The site on this target, a T9SS type A sorting domain-containing protein from Emticicia sp. CRIBPO, poses a problem of mixed chemistry. Hydrophobic side chains on its strands, loops and helices lie among arginines, lysines and acidic residues, so an antibody Fv must cover nonpolar surface while accommodating nearby charges. All structures and outcomes described here are computed, and none has been measured.

Target sequence, possibly one domain of the protein: DYSKTETILIDAQSIQWVSLYPNPVTDYFALKADESMVIRRVDIYDQKGNLVLSTQEKPFTRINVEKLNAGIYQVKVTGNEGEISIQRMVKK

Starting Fv: VH: QVQLQQSGSEMARPGASVKLPCKASGDLLSNDNFHWVKQRHGHGPEWIGNILLNFDNANYAEKFKNKVTLTVDRSSRTVYMHLSRLTSEDSAVYYCTRLDQASGKDYWGQGTSLTVSS VL: DILMTQTPLSLPVSLGDQASISCRSSQNLQLFLWGRSLEWYLQRPGQSPKLLIYKASNRASGVPDRFSGSGSGTDFTLKISRVEAEDLGIYYCFQTFDLPYTFGGGTKLEIK

The two are predicted to dock like this:
Amino acid sequence: DYSKTETILIDAQSIQWVSLYPNPVTDYFALKADESMVIRRVDIYDQKGNLVLSTQEKPFTRINVEKLNAGIYQVKVTGNEGEISIQRMVKK
Amino acid sequence: QVQLQQSGSEMARPGASVKLPCKASGDLLSNDNFHWVKQRHGHGPEWIGNILLNFDNANYAEKFKNKVTLTVDRSSRTVYMHLSRLTSEDSAVYYCTRLDQASGKDYWGQGTSLTVSS
Amino acid sequence: DILMTQTPLSLPVSLGDQASISCRSSQNLQLFLWGRSLEWYLQRPGQSPKLLIYKASNRASGVPDRFSGSGSGTDFTLKISRVEAEDLGIYYCFQTFDLPYTFGGGTKLEIK
């Protein structure tokens, strides 16, 4: 029920060009972009829509989320050419 | 409820630096996100940057990267905006704000009027 | 950066008129977390901005129901059904979808 409502409120599926792992995450996660894509920034939002982490610090292979409370987060990954990928992250 | 207390007026000479406080009171969350906005007289507001209380980084609009540094003192619940190498172009009202997009609540300081003159 | 373009720059009205203010973004403000990250503020002279509308269409607490927001994608509208004297001032749209956050250029609502 809630998952269907959340899906409807997100824009039509964009082509995913980045993978987020592990998910669920405990302390750190990594992003891997498609070969032709370069990640510029990562922004993490809590389920209320508040920005809780924003970083441009490379490499994006060890993003520290230790201080985040357990819960569901939306991760917005922005590429060099303005590409957007939105990923759901479960923090343990 | 959150209240943001700023100094009312600040004066500085060209070439100097200033440190503008924004003291937060009320319900603060560890994930609070504080923003600063510049508004010159007769002009629209400009977003300067933000600082997240719980993380050791800040984000800046490009034009302010080499002008502004944002810091936080968690013990005094005060966010500071440091402005360096002041010129008359820095004379403006500076607002601190906590934006709460989820609940539709915004909290704005009353603004600090900075005057840079010899 | 996302450019926000407002029209008109000045909107003269008589009290009681309807008013309509437009805001266009240079990028799609995608539906994200229950809404589009587009806000409307009113700034009266000598005051800080005051939030009217968030997520494109939700009224902030204490804002009269004569204010309504609509739009999606890149095109957004603020409407005031019956302008009152307290509504005069400068209206700004503001996107909080992508850093750096950016304001529109403003629309001054003023008496004819």
């Amino acid at each position: 029920d809630y998952s269907k409502t959340e899906t409807i409120l997100i824009d039509a599926q964009s082509i995913q060009w980045v993978s987020l792992y592990p998910n669920p995450v405990t302390d750190y996660f990594a992003l891997k972009a498609d070969e032709s894509m370069v990640i510029r920034r990562v922004d993490i939002y809590d389920q209320k829509g508040n920005l809780v982490l924003s970083t441009q610090e490379k490499p994006f292979t060890r993003i520290n989320v230790e201080k985040l409370n357990a819960g569901i987060y939306q991760v917005k990954v922005t590429g060099n050419e303005g590409e957007i990928s939105i990923q759901r992250m479960v923090k343990k | 409820q959150v209240q943001l207390q700023q100094s009312g007026s600040e004066m500085a000479r060209p070439g100097a630096s200033v440190k503008l406080p924004c003291k937060a009171s009320g319900d603060l969350l560890s994930n609070d996100n504080f923003h600063w906005v510049k508004q010159r007289h007769g002009h629209g507001p400009e977003w300067i940057g933000n600082i997240l209380l719980n993380f050791d980084n800040a984000n800046y609009a490009e034009k302010f990267k080499n002008k502004v540094t944002l810091t936080v003192d968690r013990s005094s619940r005060t966010v500071y905006m440091h402005l360096s190498r002041l010129t008359s172009e820095d004379s403006a009202v500076y607002y601190c704000t906590r934006l709460d997009q989820a609940s539709g609540k915004d909290y704005w300081g009353q603004g600090t009027s900075l005057t840079v003159s010899s | 950066d996302i450019l926000m373009t407002q029209t008109p720059l000045s909107l003269p009205v008589s009290l009681g008129d309807q008013a309509s203010i437009s805001c266009r973004s240079s990028q799609n403000l995608q539906l994200f977390l229950w809404g589009r990250s587009l806000e409307w503020y009113l700034q009266r002279p000598g005051q800080s901005p005051k939030l009217l509308i968030y997520k494109a269409s939700n009224r902030a607490s204490g804002v009269p129901d004569r204010f309504s927001g609509s739009g999606s994608g890149t095109d957004f509208t603020l409407k005031i059904s019956r302008v009152e004297a307290e509504d005069l001032g400068i209206y700004y749209c503001f996107q909080t979808f992508d850093l750096p956050y950016t304001f529109g250029g403003g629309t001054k609502l003023e008496i004819k």

Numbering is sequential along each chain. Binder residues carry the prefix VH or VL, and unprefixed residues belong to the target. Each trial is built on and compared with the current lead, initially the starting Fv.

## Trial 1: VL 32 and 33

VL Phe32 to Leu with VL Leu33 to Phe leaves predicted binding essentially unchanged. In this CDR-L1 swap, VL 32 trades Tyr45, Gln74 and Ile86 for the helix residue Ile10, while VL 33 keeps Gln74 and loses Tyr45. The loop appears to tolerate rearranged hydrophobic contacts. The starting Fv remains the current lead.

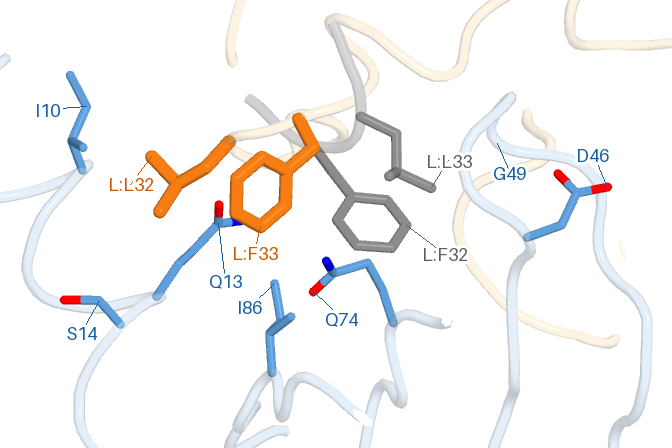
VL Phe32 to Leu and VL Leu33 to Phe, old side chains gray and new ones orange, with target residues including Ile10, Gln74 and Ile86 in blue. The close-ups each come from a single predicted structure, whose polar contacts are dashed; a bond that most other predictions lack is treated as absent in the text.

## Trial 2: VH 52 and VL 32

VH Leu52 to Ile with VL Phe32 to Asn gives a predicted gain. In CDR-H2, the isoleucine keeps Val52 and Leu53 and adds Leu51. VL Asn32 has no stable contact, but the pose shifts, bringing VL Leu33 against Ile86 and VL Phe97 against Ile84. VH Asn54 now bonds to the backbone of Lys67. The new nonpolar contacts may outweigh the lost ring, and both mutations are carried forward.

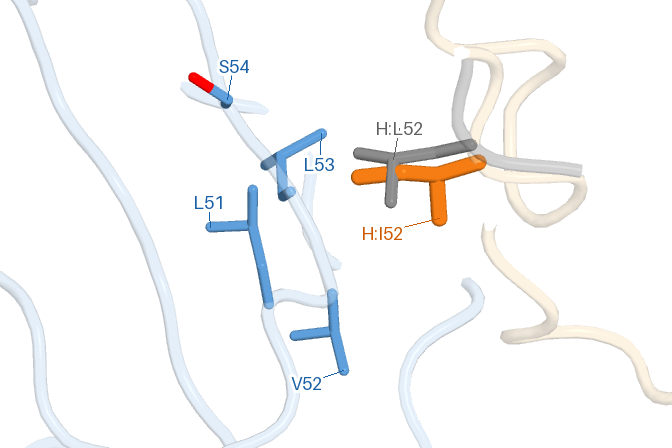
VH Leu52 to Ile beside Leu51, Val52 and Leu53.

## Trial 3: VH 57 and 100

VH Asn57 to Asp with VH Asp100 to Thr brings a large predicted loss. VH Asn57 had rested against Leu53 and hydrogen-bonded to the Ser54 backbone, whereas VH Asp100 in CDR-H3 only grazed Asn50. The variant cannot be placed reliably. Aspartate adds a charge and cannot donate a hydrogen bond, a plausible liability against this strand. The pair is dropped.

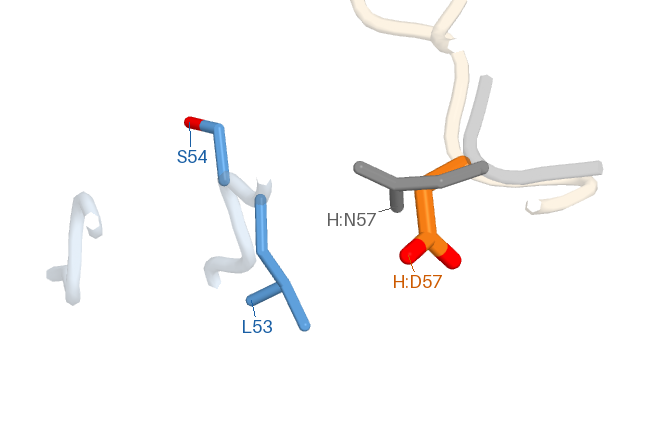
VH Asn57 to Asp with Leu53 and Ser54.

## Trial 4: VH 59 and VL 33

With VH Asn59 to Arg and VL Leu33 to Tyr, predicted affinity falls sharply. VH Asn59 had lain loosely beside Arg41, Ser54 and Thr55, and VL Leu33 against Ile86. No dependable pose emerges. A long cation near Arg41 may be repelled, although the bulkier tyrosine could also be responsible. Neither is kept.

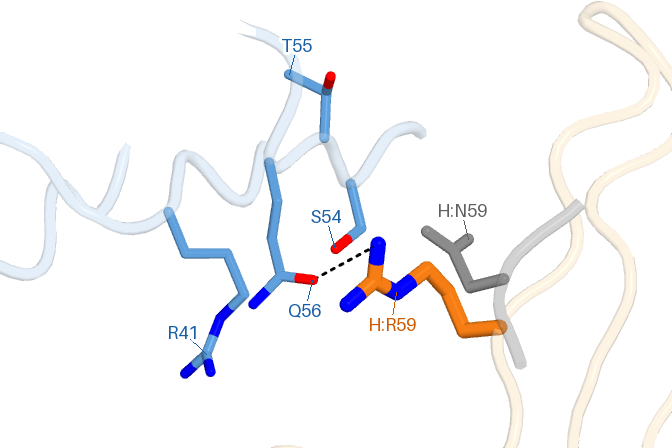
VH Asn59 to Arg near Arg41, Ser54 and Thr55.

## Trial 5: VH 55 and VL 34

VH Phe55 to Lys with VL Trp34 to Phe is expected to hurt binding. The lysine gives up the ring's contacts with Leu53, Lys67 and Leu68, and its CDR-H2 neighbors lose Leu51 and the bond to Lys67. VL Phe34 retains Tyr45 and exchanges Ile86 for Gln74. A positive charge may suit the leucines and Lys67 poorly. The current lead stands.

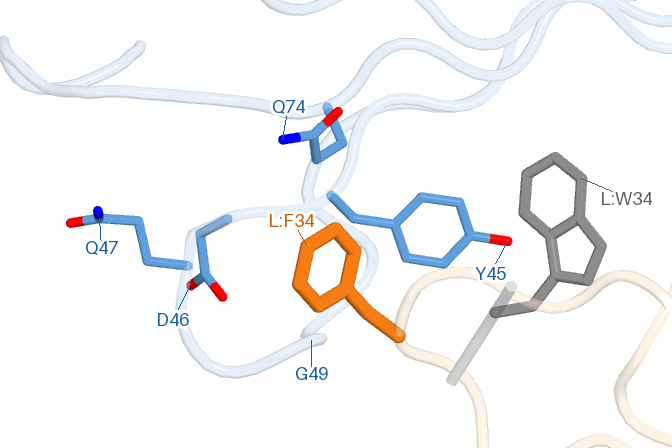
VL Trp34 to Phe near Tyr45 and Gln74, with the old binder laid onto the new pose.

## Trial 6: VH 57 and VL 33

Computed binding goes down with VH Asn57 to Leu and VL Leu33 to Ile. VL 33 still meets Ile86, but VH Leu57 only brushes Ser54 and Thr55. Its side chain cannot replace the amide's hydrogen bond to the Ser54 backbone, which is the likelier cause. Both mutations are discarded.

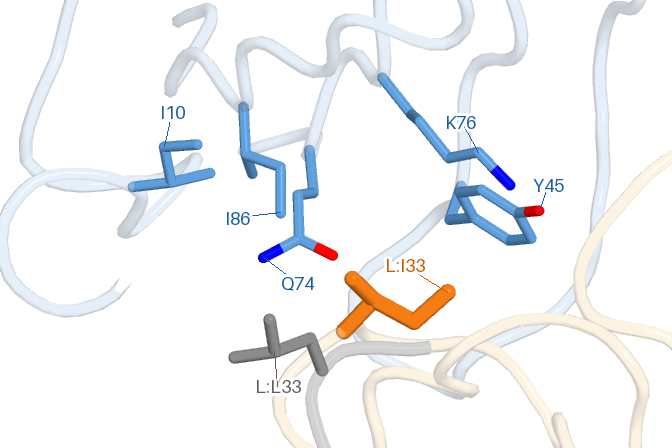
VL Leu33 to Ile among Tyr45, Gln74 and Ile86.

## Trial 7: VL 99

VL Leu99 to Thr alone reduces predicted binding. This CDR-L3 residue keeps its contact with Arg41 and adds hydrogen bonds to Arg41 and Gln56. The pose shifts, VL Asp98 forms a salt bridge with Arg41, and VH Asn59 settles against Ser54. These added contacts do not explain the loss, and the mutation is not retained.

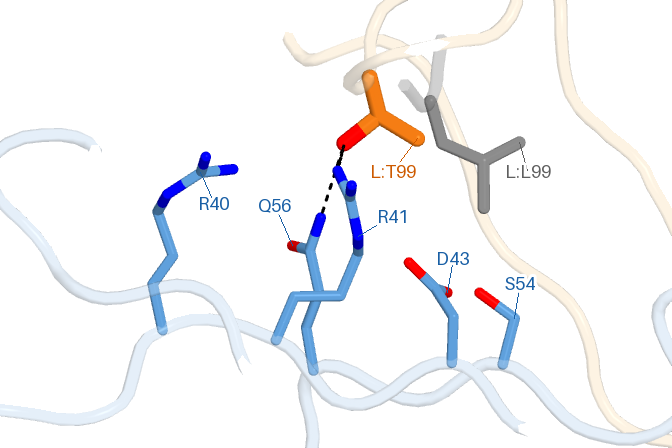
VL Leu99 to Thr with Arg41 and Gln56.

## Trial 8: VH 54 and VL 99

Predicted affinity rises with VH Asn54 to Gln and VL Leu99 to Ala. The glutamine preserves the bond to the Lys67 backbone, and the alanine still touches Arg41. In the shifted pose, VL Leu33 leaves Ile86, while VH Asn59 lies against Ser54 and bonds to its backbone. A longer amide and a smaller side chain at Arg41 may together seat the Fv better. This variant becomes the current lead.

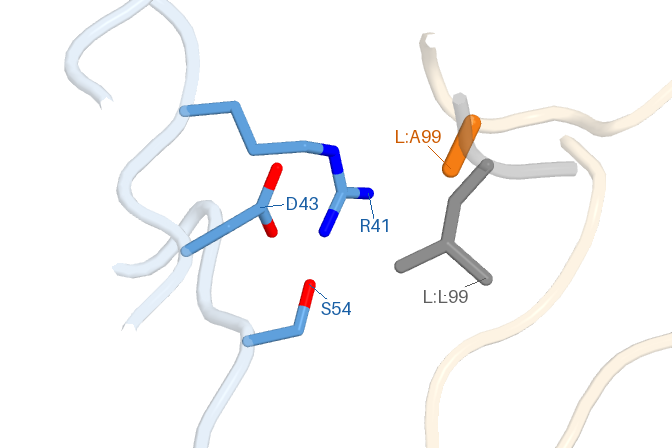
VL Leu99 to Ala beside Arg41, Asp43 and Ser54.

## Trial 9: VH 55, VL 32 and 34

Combining VH Phe55 to Lys, VL Asn32 to Trp and VL Trp34 to Ser causes a large predicted loss. VH Phe55 had covered Leu53, Val65, Lys67 and Leu68, VL Trp34 had covered Tyr45 and Gln74, and VL Asn32 had no regular partner. The variant's placement is uncertain. Lysine at VH 55 again accompanies a loss, but the redistributed bulk in CDR-L1 may matter too. All three are rejected.

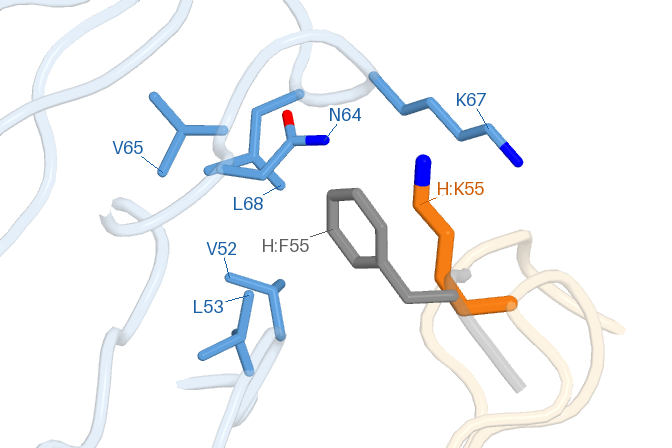
VH Phe55 to Lys near Leu53, Val65, Lys67 and Leu68, with the variant laid onto the earlier pose.

## Trial 10: VH 57 and VL 99

VH Asn57 to Tyr with VL Ala99 to Phe is expected to hurt binding severely. Rings replace the amide bonded to the Ser54 backbone and the methyl group against Arg41, and no reliable complex results. Either ring could crowd these strands. The current lead is unchanged.

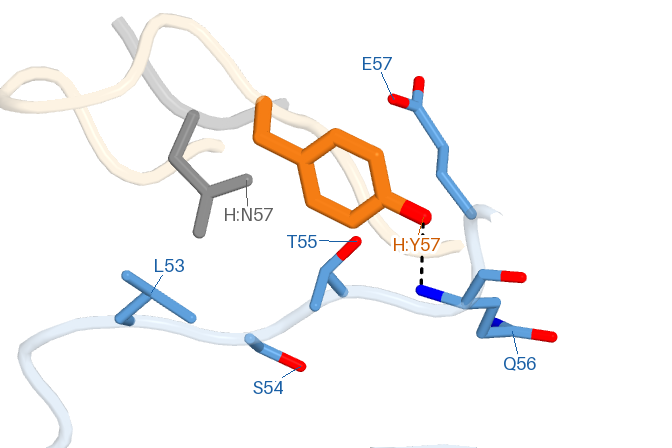
VH Asn57 to Tyr along Leu53, Ser54 and Thr55.

## Trial 11: VH 59 and VL 98

Computed binding goes down steeply after VH Asn59 to Tyr and VL Asp98 to Lys. VH Asn59 had bonded to Arg41 and the Ser54 backbone, and VL Asp98 had formed a salt bridge with Arg40 despite lying near Asp43. The variant has no trustworthy pose. Losing the amide and reversing the charge beside Arg40 are both plausible causes, and neither change is kept.

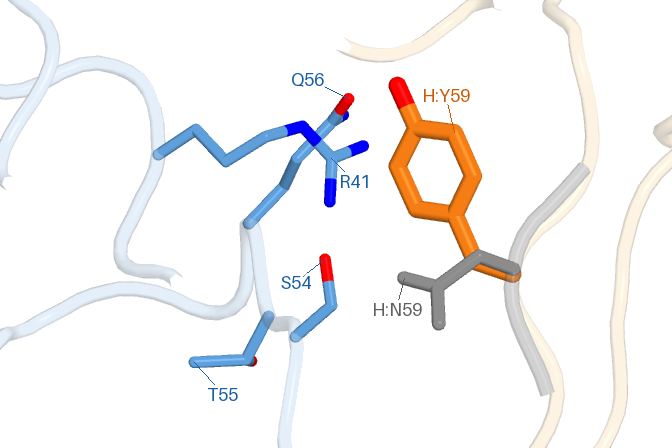
VH Asn59 to Tyr near Arg41 and Ser54, with the variant laid onto the earlier pose.

## Trial 12: VH 57, VL 30 and 98

VH Asn57 to Ile, VL Gln30 to Tyr and VL Asp98 to Asn together reduce predicted binding greatly. The mutations remove the amide that bonds to Ser54 and the charge that pairs with Arg40, while VL Gln30 had only skimmed Gln13 and Ile84. With no credible pose, the two polar losses are suspects only. The set is dropped.

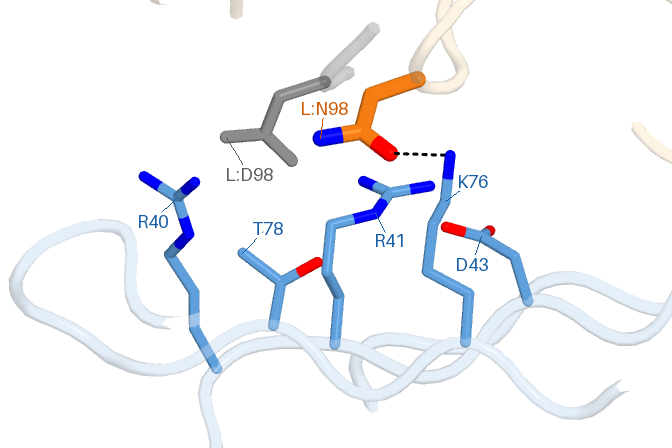
VL Asp98 to Asn near Arg40, Arg41 and Asp43.

## Trial 13: VH 102, VL 30 and 34

VH Ala102 to Gln, VL Gln30 to Tyr and VL Trp34 to Ile together improve predicted binding. VL Tyr30 lies against Tyr2, Glu6 and Ile10, and its backbone bonds to Gln13. As the pose shifts, VL Asn28 reaches Leu9, VL Leu31 reaches Lys76 and VL Asn32 reaches Ile10. VL Ile34 keeps Tyr45 but leaves Gln74.

In CDR-H3, VH Gln102 retains Lys48 and replaces a backbone-mediated bond to Asn50 with a bond to the Gly49 backbone. Broader coverage of the N-terminal helical region probably contributes, though no mutation is isolated. All three join the current lead.

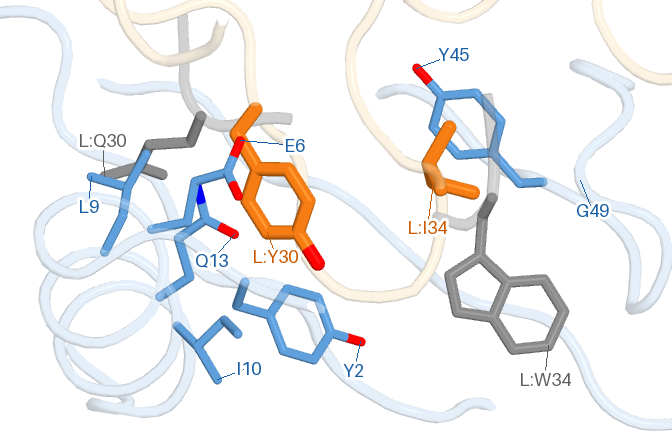
VL Gln30 to Tyr and VL Trp34 to Ile with Tyr2, Glu6, Ile10, Gln13 and Tyr45.

## Trial 14: VH 59

Predicted affinity falls with VH Asn59 to Ser. The asparagine had bonded to both Arg41 and the Ser54 backbone, and serine makes only marginal contact with either. It is probably too short to bridge them. With the arginine and tyrosine results, this suggests a need for a modestly sized amide, and asparagine stays.

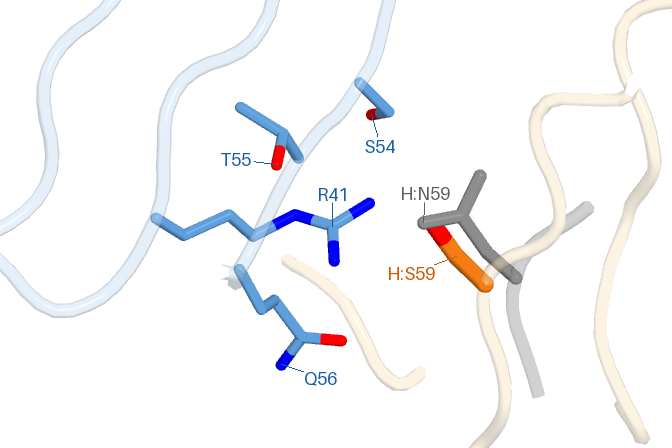
VH Asn59 to Ser with Arg41 and Ser54.

## Trial 15: VH 100 and VL 30

VH Asp100 to Glu with VL Tyr30 to Trp produces a predicted loss. VH 100 gives up only a faint contact with Asn50. VL Trp30, however, loses Tyr2, Glu6, Ile10 and Gln13 and merely grazes Ile8, while its neighbors release Leu9, Lys76 and Gln13. The larger indole probably fits the helix poorly and unseats the loop. The pair is discarded.

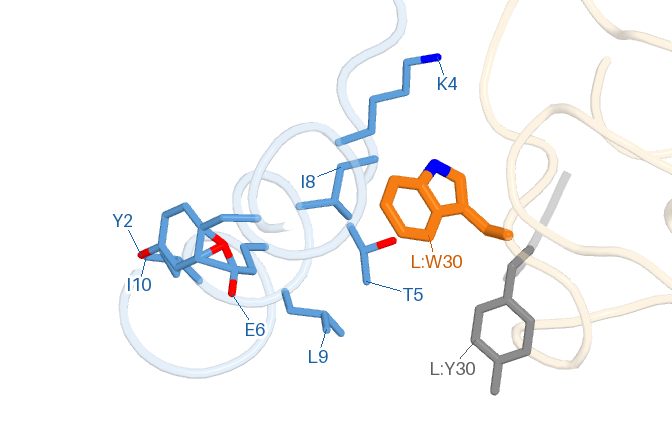
VL Tyr30 to Trp near Tyr2, Glu6, Ile8 and Ile10.

## Trial 16: VL 98 and 101

VL Asp98 to Ser with VL Tyr101 to Phe sends computed binding far down. Serine replaces the Arg40 salt bridge with a weak touch, and VL 101 loses a marginal contact with Leu51. The missing charge pair is the more likely cause. The current lead holds.

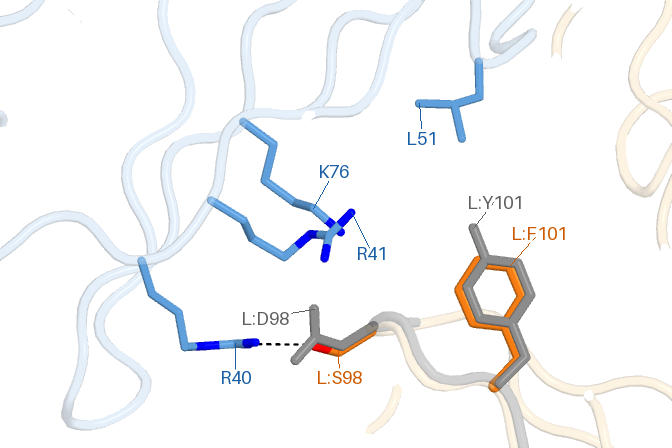
VL Asp98 to Ser and VL Tyr101 to Phe with Arg40, Arg41 and Leu51.

## Trial 17: VL 97 and 98

For VL Phe97 to Tyr with VL Asp98 to Leu, the predicted loss is large. VL 97 preserves its backbone bond to Lys76 and its contact with Ile84. VL Leu98 meets Thr78 instead of Arg40, and VH Asn59 loses its bond to the Ser54 backbone. The salt bridge thus appears worth more than relief from repulsion by Asp43. Neither mutation is kept.

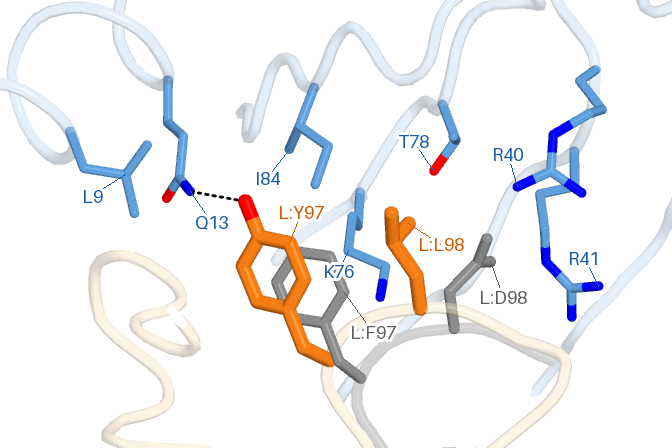
VL Phe97 to Tyr and VL Asp98 to Leu with Arg40, Lys76, Thr78 and Ile84.

## Trial 18: VH 55

VH Phe55 to Ala alone improves predicted binding. Alanine keeps Lys67 but gives up Leu53, Val65 and Leu68, while VH Gln54 gains Leu68 and VL Ile34 gains Gly49. Removing the ring may let neighboring residues settle closer. The earlier lysine results therefore more likely reflect its charge or length, or the accompanying mutations, than a need for phenylalanine. The mutation is retained.

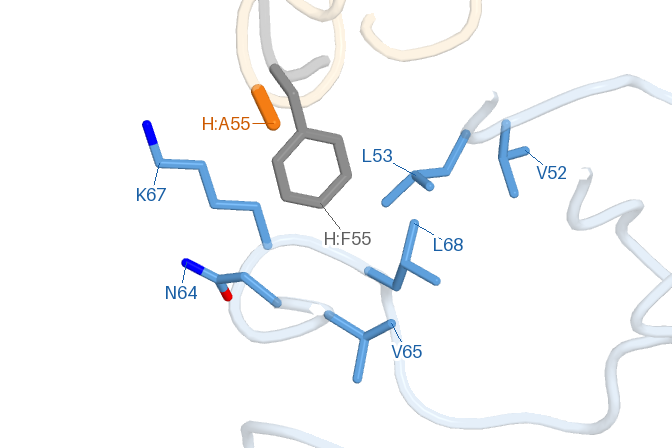
VH Phe55 to Ala near Leu53, Val65, Lys67 and Leu68.

## The resulting design

The trial 18 variant is the best overall, with a large predicted gain over the starting Fv and a confidently modelled interface. It carries Ile52, Gln54, Ala55 and Gln102 in VH, and Tyr30, Asn32, Ile34 and Ala99 in VL.

Final Fv: VH: QVQLQQSGSEMARPGASVKLPCKASGDLLSNDNFHWVKQRHGHGPEWIGNIILQADNANYAEKFKNKVTLTVDRSSRTVYMHLSRLTSEDSAVYYCTRLDQQSGKDYWGQGTSLTVSS VL: DILMTQTPLSLPVSLGDQASISCRSSQNLYLNLIGRSLEWYLQRPGQSPKLLIYKASNRASGVPDRFSGSGSGTDFTLKISRVEAEDLGIYYCFQTFDAPYTFGGGTKLEIK

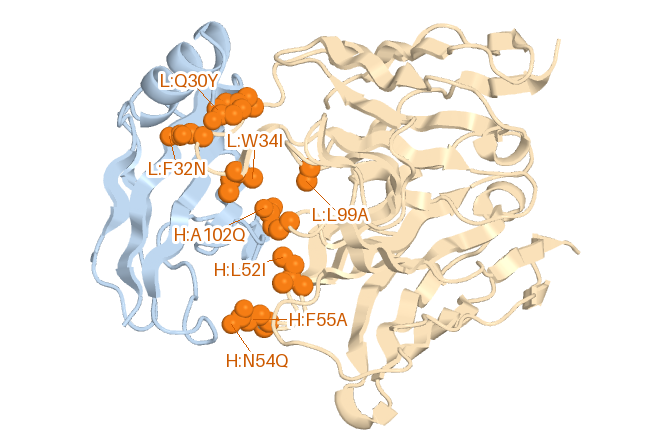
The final complex, with the target pale blue, the binder pale orange and side chains that differ from the start as orange spheres.

## What the target wants

The predictions favor a polar core of amides at VH 57 and VH 59, bonding to the Ser54 backbone and, from VH 59, to Arg41, together with aspartate at VL 98 opposite Arg40. Every variant replacing one of these has lower predicted binding, although only VH 59 is tested alone.

Around this core, they favor isoleucine at VH 52 against Leu51 to Leu53, and alanine at VH 55 and VL 99. Glutamines at VH 54 and VH 102 reach the backbones of Lys67 and Gly49. On the light-chain side, VL Tyr30 and VL Asn32 engage the helix around Ile10, VL Arg36 pairs with Glu6, VL Leu31 and VL Ile34 cover Tyr45, and VL Phe97 meets Lys76 and Ile84. Of the retained mutations, only VH Ala55 is supported in isolation.

The predictions disfavor threonine at VL 99 and, less certainly, added positive charge near Arg40, Arg41 or Lys67, rings at VH 57, VH 59 or VL 99, and tryptophan at VL 30. Overall, they favor side chains sized to preserve the polar core over those that simply add bulk or contacts.